User: The target is a bacterial acyl-CoA thioesterase: MGIVYHANYLKWLEIGRTELLREMGIVYVELEATGYNLPLTEVCCHYLAPARYDDFILVETGIDYLKRASIKFNYTIWDEKKEKALVEGYSIHAFTNNKGKMVRAPKEVVEKIKEYM

The starting binder is a nanobody, numbered sequentially rather than by an antibody scheme: QVQLQESGGGLVQPGGSLRLSCTASESNIRIYEMGWYRQISGKERELVARINRSGSSIDYSDSVKGRFTITRDNTKNTVYLQMNSLKRGDTAVYYCNAIFLLGVNVADIWGQGTQVTVSS

Predicted complex (target, then binder):
Amino acid sequence: MGIVYHANYLKWLEIGRTELLREMGIVYVELEATGYNLPLTEVCCHYLAPARYDDFILVETGIDYLKRASIKFNYTIWDEKKEKALVEGYSIHAFTNNKGKMVRAPKEVVEKIKEYM
Amino acid sequence: QVQLQESGGGLVQPGGSLRLSCTASESNIRIYEMGWYRQISGKERELVARINRSGSSIDYSDSVKGRFTITRDNTKNTVYLQMNSLKRGDTAVYYCNAIFLLGVNVADIWGQGTQVTVSS
Repeated sequence: MGIVYHANYLKWLEIGRTELLREMGIVYVELEATGYNLPLTEVCCHYLAPARYDDFILVETGIDYLKRASIKFNYTIWDEKKEKALVEGYSIHAFTNNKGKMVRAPKEVVEKIKEYM
Repeated sequence: QVQLQESGGGLVQPGGSLRLSCTASESNIRIYEMGWYRQISGKERELVARINRSGSSIDYSDSVKGRFTITRDNTKNTVYLQMNSLKRGDTAVYYCNAIFLLGVNVADIWGQGTQVTVSS
């Protein structure tokens, strides 16, 4: 089995942050409906060990910080037993309106994230 | 631990049809997405088709579009791949893939694979 997971890693990170926000009561579709988006401005992955197609993997996602108009997520991708980190990374996102202009994070979003953190 | 069970592979003539199925072993799990990948001998594993939980987002590779159809039965945690107008180039091991949620964590798992051989 080859190591061909680079595009899959980014997909796993996206799913992780979407579900983390959902656990906080922040649903991306509802944000978009009220005029807010969270485009990616930076992503970084450090590949610590190879992953194979047959491996069971576990993606753990957290929040490093919330700033006035941006949020940074952190990620660790583990083997099944959480004994070996395979990938470490982060992503940074801007809060924007539907025209792509940076805006302050909505008050409700800030409050929900602060309660979680 | 969730496991995937594939079935439906086999030997078929060019122009024939097969239906693959893949069932997740746990009935009360949140499956985010399921799909089929294939590995043609000597090549890397490639996407064939994938479908999200609601069925509202479906992706096919260009090589199978119009010939293959992915569907899902959430009551059985099962995904199907209907493969029509099969060609010799479709010969491969077909793998089921599922992405599911463990609380806030995301897990990605693979089946053992099922062989599809298109030959006269």

Where do they meet?

Advisor: The target offers a helical face bearing Trp12, Ile15 and Glu19, and a neighboring strand from Ile57 to Thr61, preceded by a loop containing Phe56. The binder's CDR3 pairs with that strand, with CDR1 beside the helix. All structures and binding effects here are computed, not measured.

User: Each trial mutates the baseline, the best binder so far. The first makes V106I and A107L in CDR3. Val106 touches target Ile15 and pairs backbones with target Val59; Ala107 rests on target Phe56. What happens?

Advisor: Predicted binding is essentially unchanged, so the baseline stays. The pose shifts: Ile106 now pairs with target Ile57, and Leu107 reaches target Asp54 and Asp55. Binder Arg45 loses its salt bridge to Asp54, so gains and losses may cancel.

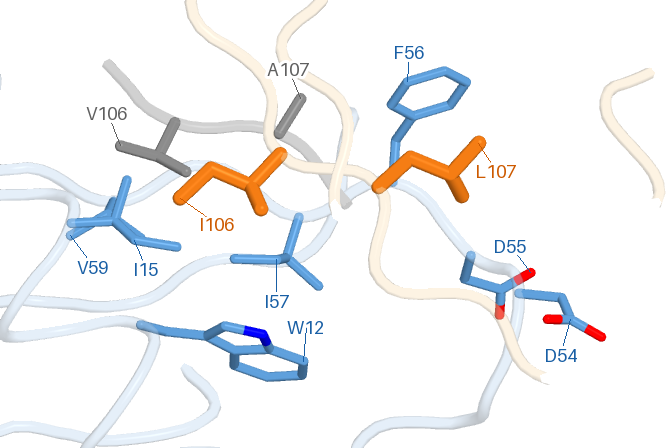
V106I and A107L near target Ile15, Phe56 and Ile57, with old side chains gray, new ones orange and target residues blue. The close-ups each come from a single predicted structure, whose polar contacts are dashed; the description keeps to bonds found in a majority of the models.

User: What about E33D, V106I and D108V? Glu33, in CDR1, forms a salt bridge with target Lys11. Asp108 hydrogen-bonds to target Trp12 and pairs backbones with target Ile57.

Advisor: This set is predicted to improve binding and becomes the baseline. Asp33 trades the salt bridge for contact with target Ile15, Ile106 adds target Glu19, and Val108 packs against Trp12 and Ile57. Strand pairing survives. Valine plausibly suits this hydrophobic spot better than a charge, though no mutation is isolated.

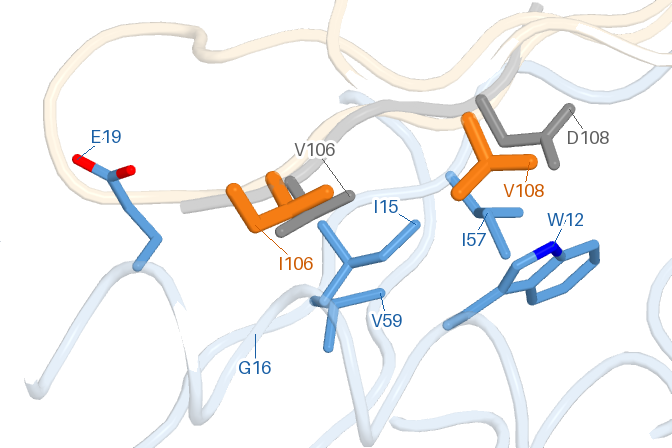
V106I and D108V beside target Trp12, Ile15, Ile57 and Val59.

User: And R30I, I99L and V108P? Arg30 lies near the like-charged target Arg22, Ile99 touches target Ile15, and Val108 pairs with the target strand.

Advisor: They are predicted to impair binding severely and are dropped. No reliable pose emerges. Proline lacks a backbone NH and could disrupt the pairing, but the other mutations may contribute.

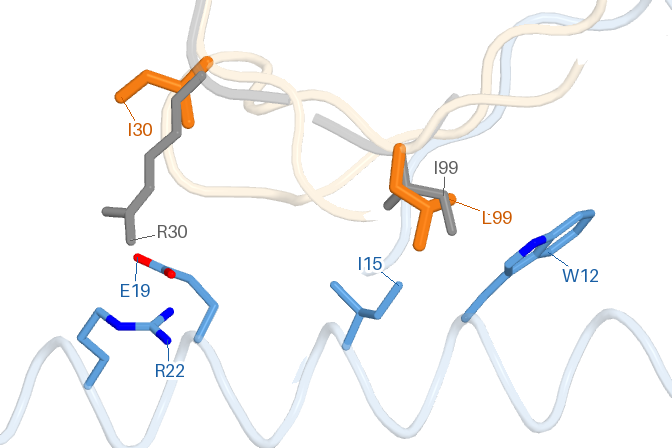
R30I and I99L overlaid on the baseline pose, near target Ile15, Glu19 and Arg22.

User: Y32A comes alone, in CDR1. Tyr32 contacts target Ile15 and hydrogen-bonds to target Glu19.

Advisor: The mutation is predicted to improve binding and is kept. Ala32 touches only Glu19, while binder Val104 gains target Leu20 and Glu23, and Ile106 gains target Gly16. Removing the ring may let CDR3 settle closer to the helix.

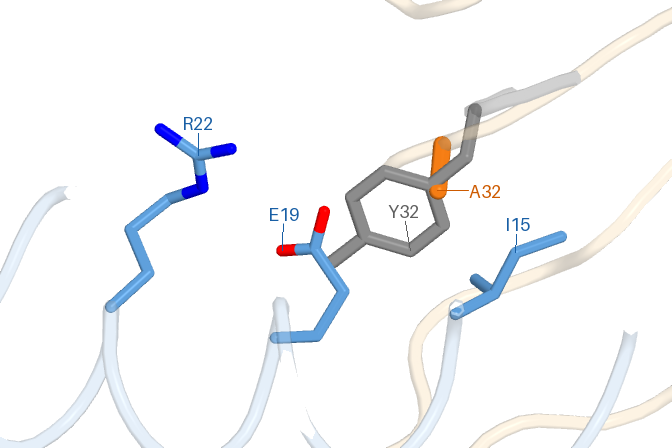
Y32A beside target Ile15, Glu19 and Arg22.

User: What does D59Q do? Binder Asp59, in CDR2, only grazes target Lys11.

Advisor: It leaves predicted binding about level and is not adopted. Gln59 is just as peripheral, suggesting that this charge matters little.

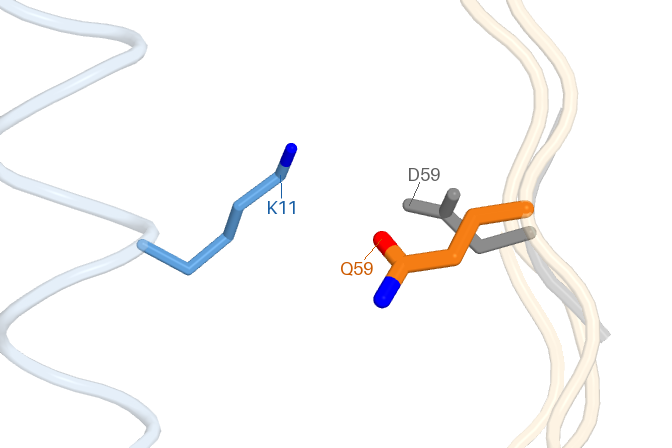
D59Q near target Lys11.

User: Consider D33Y, I106V and V108H. Asp33 and Ile106 both touch target Ile15, and Val108 sits against target Trp12 and Ile57.

Advisor: The baseline stands, because these are predicted to impair binding sharply. With no trustworthy pose, crowding by the two new rings is only a guess.

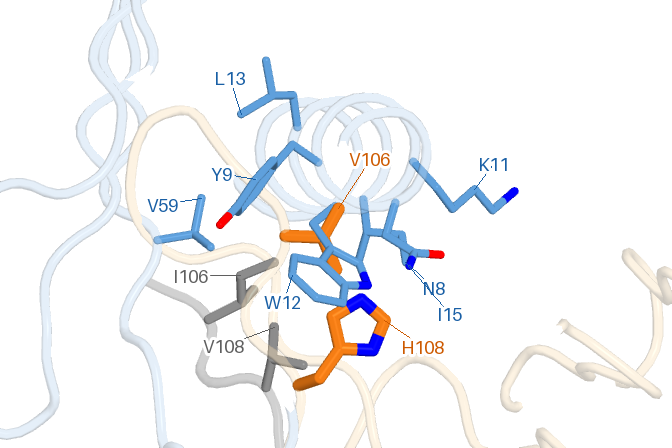
I106V and V108H overlaid on the baseline pose, near target Trp12, Ile15 and Val59.

User: How about L102K, I106V and V108D? Leu102 brushes target Phe56 and Leu58, while Ile106 and Val108 pack between the target's helix and strand.

Advisor: Again the mutations are predicted to impair binding greatly and are discarded. The complex cannot be placed with confidence. Adding charges near hydrophobic surface while trimming residue 106 may cost too much packing.

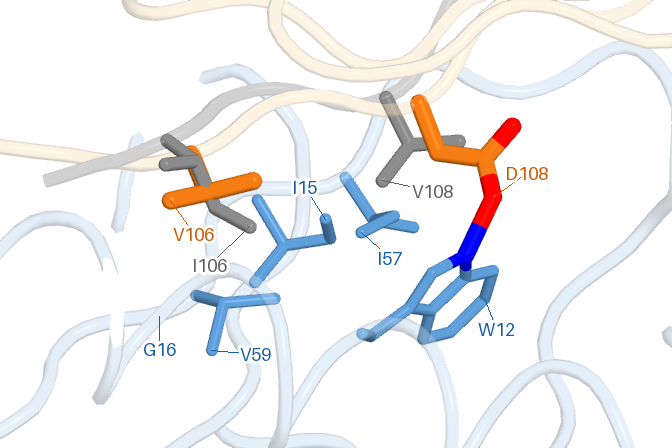
I106V and V108D near target Trp12, Ile15, Ile57 and Val59.

User: R50Y and D59Y change two CDR2 residues that scarcely reach target Lys11. What follows?

Advisor: No real change in binding is predicted, and neither is kept. Tyr50 packs against Lys11, while Tyr59 finds no lasting partner. This edge seems to contribute little.

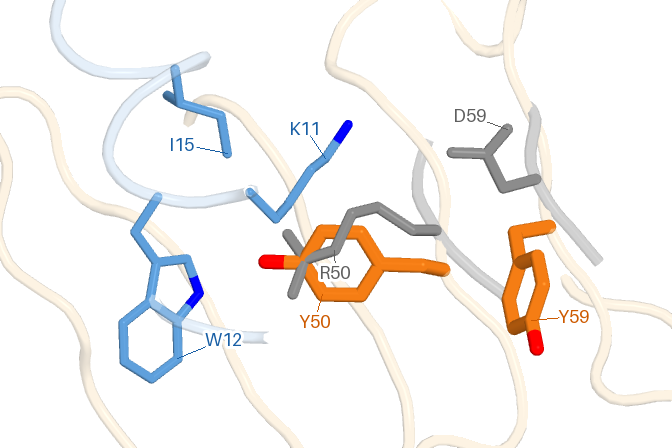
R50Y and D59Y with target Lys11, Trp12 and Ile15.

User: Take G103Y, V104F and V108W. Gly103 skims target Glu23, Val104 touches target Leu20 and Glu23, and Val108 lies on target Trp12 and Ile57.

Advisor: This trio is predicted to impair binding heavily and is set aside. There is no dependable pose. Tryptophan may be too large for position 108, or the loop may need its glycine; the trial cannot assign blame.

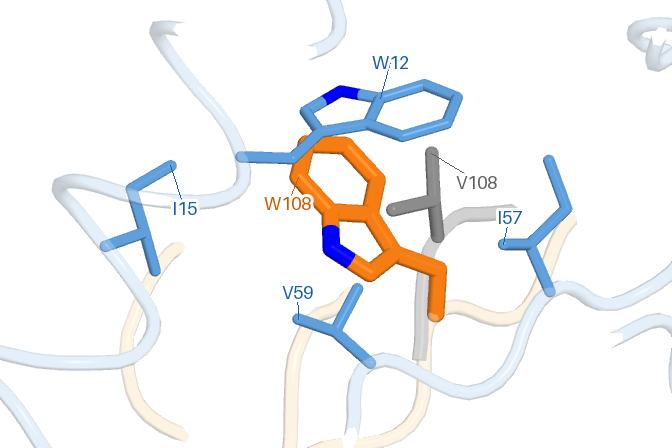
V108W beside target Trp12, Ile15, Ile57 and Val59.

User: And N97V with I99M, early in CDR3? Asn97 hardly meets target Trp12, and Ile99 rests on target Ile15.

Advisor: The pair is predicted to impair binding, so the baseline holds. Val97 makes no steady contact. Met99 touches both Trp12 and Ile15, but binder Ile106 loses Ile15, and Val104 loses target Leu20 and Glu23. The longer methionine may nudge CDR3 off the helix.

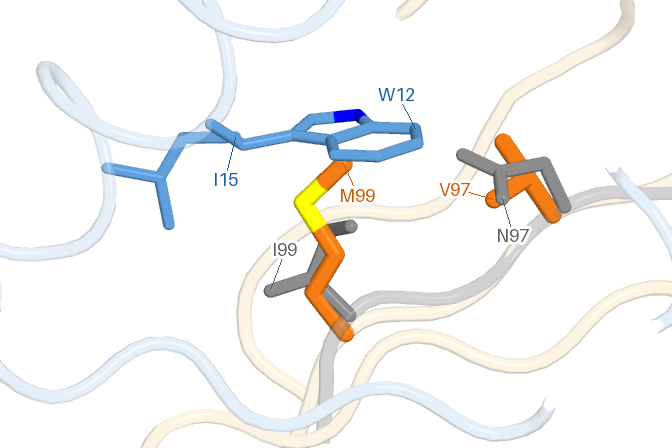
N97V and I99M near target Trp12 and Ile15.

User: What of A32F, I106V and V108D? Ala32 touches target Glu19, and the other two pair with target Val59 and Ile57.

Advisor: They are rejected, being predicted to impair binding drastically. No credible pose remains. Probably a ring at 32 and the two starting residues undo the earlier gains, though the similar starting design does dock.

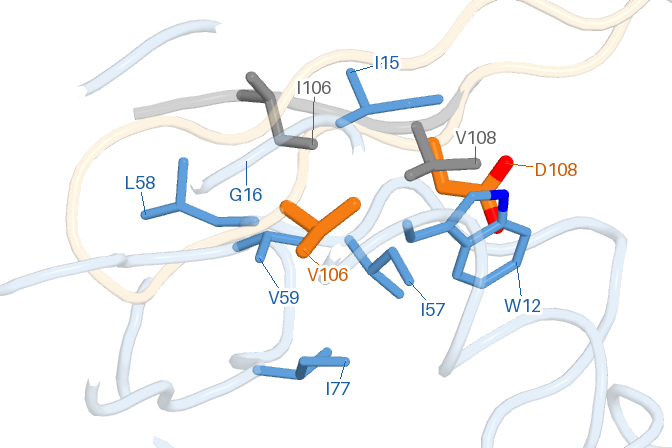
I106V and V108D overlaid on the baseline pose, near target Trp12, Ile15, Ile57 and Val59.

User: D33E and V108D restore two starting residues. At present, Asp33 touches target Ile15, and Val108 touches target Trp12 and Ile57.

Advisor: The reversal is predicted to impair binding badly and is not kept. Its pose is unresolved. Since Ile106 is still present, at least one of Asp33 and Val108 appears important in this background.

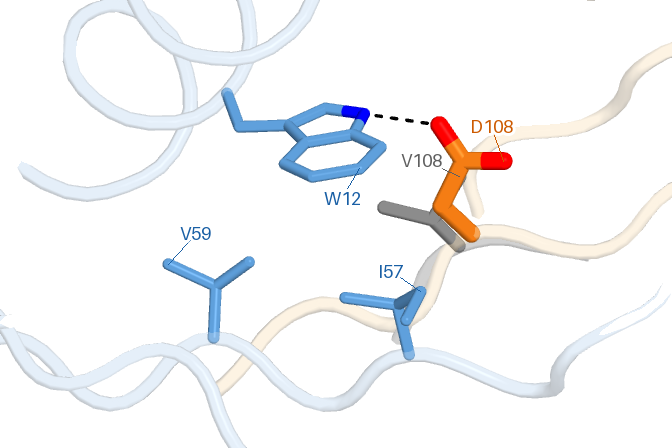
V108D beside target Trp12, Ile57 and Val59.

User: What about L102M and V104F? Leu102 lightly touches target Phe56 and Leu58; Val104 contacts target Leu20 and Glu23.

Advisor: Together they are predicted to improve binding, giving a new baseline. Met102 packs on Phe56, and Phe104 keeps both partners while reaching target Tyr116. The ring plausibly covers more hydrophobic surface, although methionine may share the credit. The earlier setback involving V104F therefore probably reflects its companions.

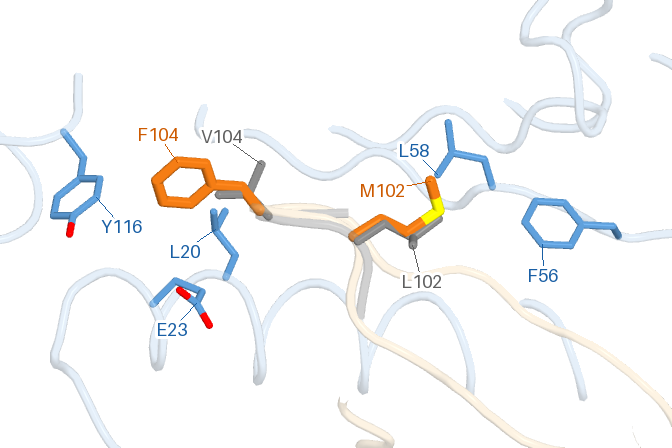
L102M and V104F with target Leu20, Glu23, Phe56 and Tyr116.

User: Consider F100Y, L101S and N105D. Phe100 touches target Phe56, and Leu101 touches target Glu19. Asn105 contacts target Glu60 and hydrogen-bonds to the backbone of target Thr61.

Advisor: All three carry forward, as they are predicted to improve binding. Ser101 hydrogen-bonds to Glu19, and binder Arg30 switches its salt bridge from target Glu23 to Glu19. Polar partners for that carboxylate may explain the gain. The other contacts do not: Tyr100 only grazes Phe56, and Asp105 puts a like charge beside Glu60.

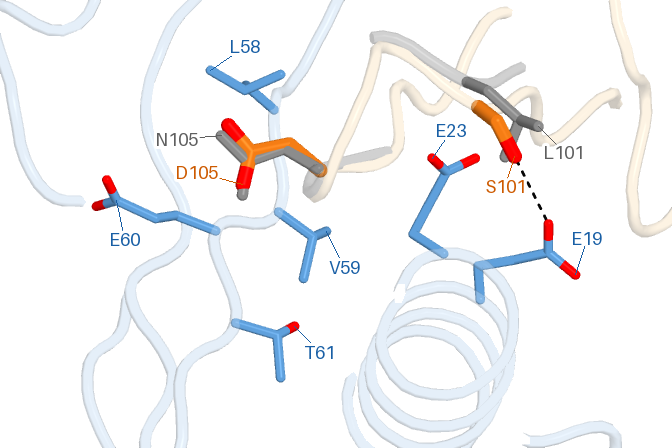
L101S and N105D near target Glu19, Glu60 and Thr61.

User: And D33V, D59E and S101Q? Asp33 touches target Ile15, Asp59 is marginally near target Lys11, and Ser101 bonds to target Glu19.

Advisor: These are predicted to impair binding strongly, so they go no further. No convincing pose forms. Position 59 tolerates other substitutions, which casts more suspicion on 33 and 101.

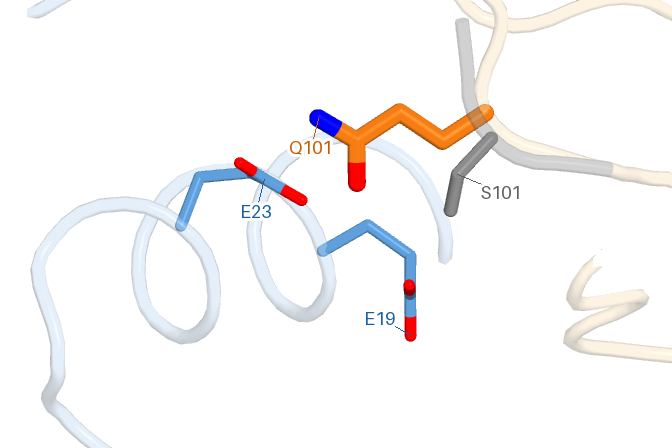
S101Q overlaid on the baseline pose, near target Glu19 and Glu23.

User: What about A32Y, M102L and I106V? Ala32 touches target Glu19, Met102 now just brushes target Phe56 and Leu58, and Ile106 contacts target Ile15, Gly16, Glu19 and Val59.

Advisor: This combination is predicted to impair binding markedly, leaving the baseline in place. Tyr32 regains Ile15 and its hydrogen bond to Glu19, and Leu102 packs on Phe56. However, Val106 loses Gly16 and its side-chain packing on Val59, and binder Arg30 and Ser101 lose their bonds to Glu19. Tyrosine may displace those partners, consistent with the benefit of Y32A alone.

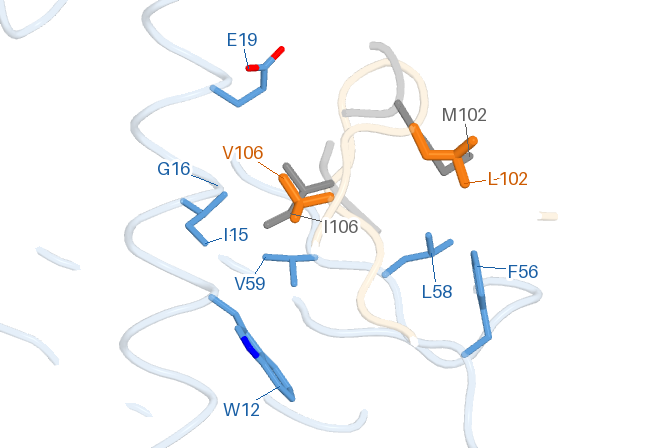
M102L and I106V with target Ile15, Gly16, Phe56 and Val59.

User: Which design is best overall?

Advisor: The best carries Y32A, E33D, F100Y, L101S, L102M, V104F, N105D, V106I and D108V. It is predicted to bind far better than the start, with a confidently modelled interface.

Its sequence is: QVQLQESGGGLVQPGGSLRLSCTASESNIRIADMGWYRQISGKERELVARINRSGSSIDYSDSVKGRFTITRDNTKNTVYLQMNSLKRGDTAVYYCNAIYSMGFDIAVIWGQGTQVTVSS

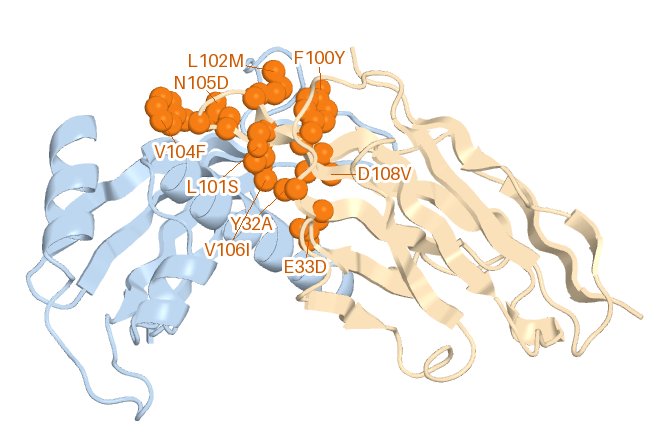
The whole final complex, with the target pale blue, the binder pale orange and side chains that differ from the start as orange spheres.

User: What does this target want from a binder?

Advisor: The predictions favor a CDR3 that pairs backbones with target Ile57 and Val59, with branched hydrophobic side chains, Ile106 and Val108, against target Ile15 and Trp12. Binder Ile99 and framework Trp110 extend that packing, and Phe104 covers target Leu20 and Tyr116. Target Glu19 appears best served by polar partners such as Ser101 and Arg30, with a small residue at binder position 32 and aspartate retained at 33. Binder positions 50 and 59 seem to matter little.

The predictions argue against a ring at 32, and against proline, rings or a negative charge at 108. Only Y32A among the gains is isolated, so the other preferences rest on combined mutations.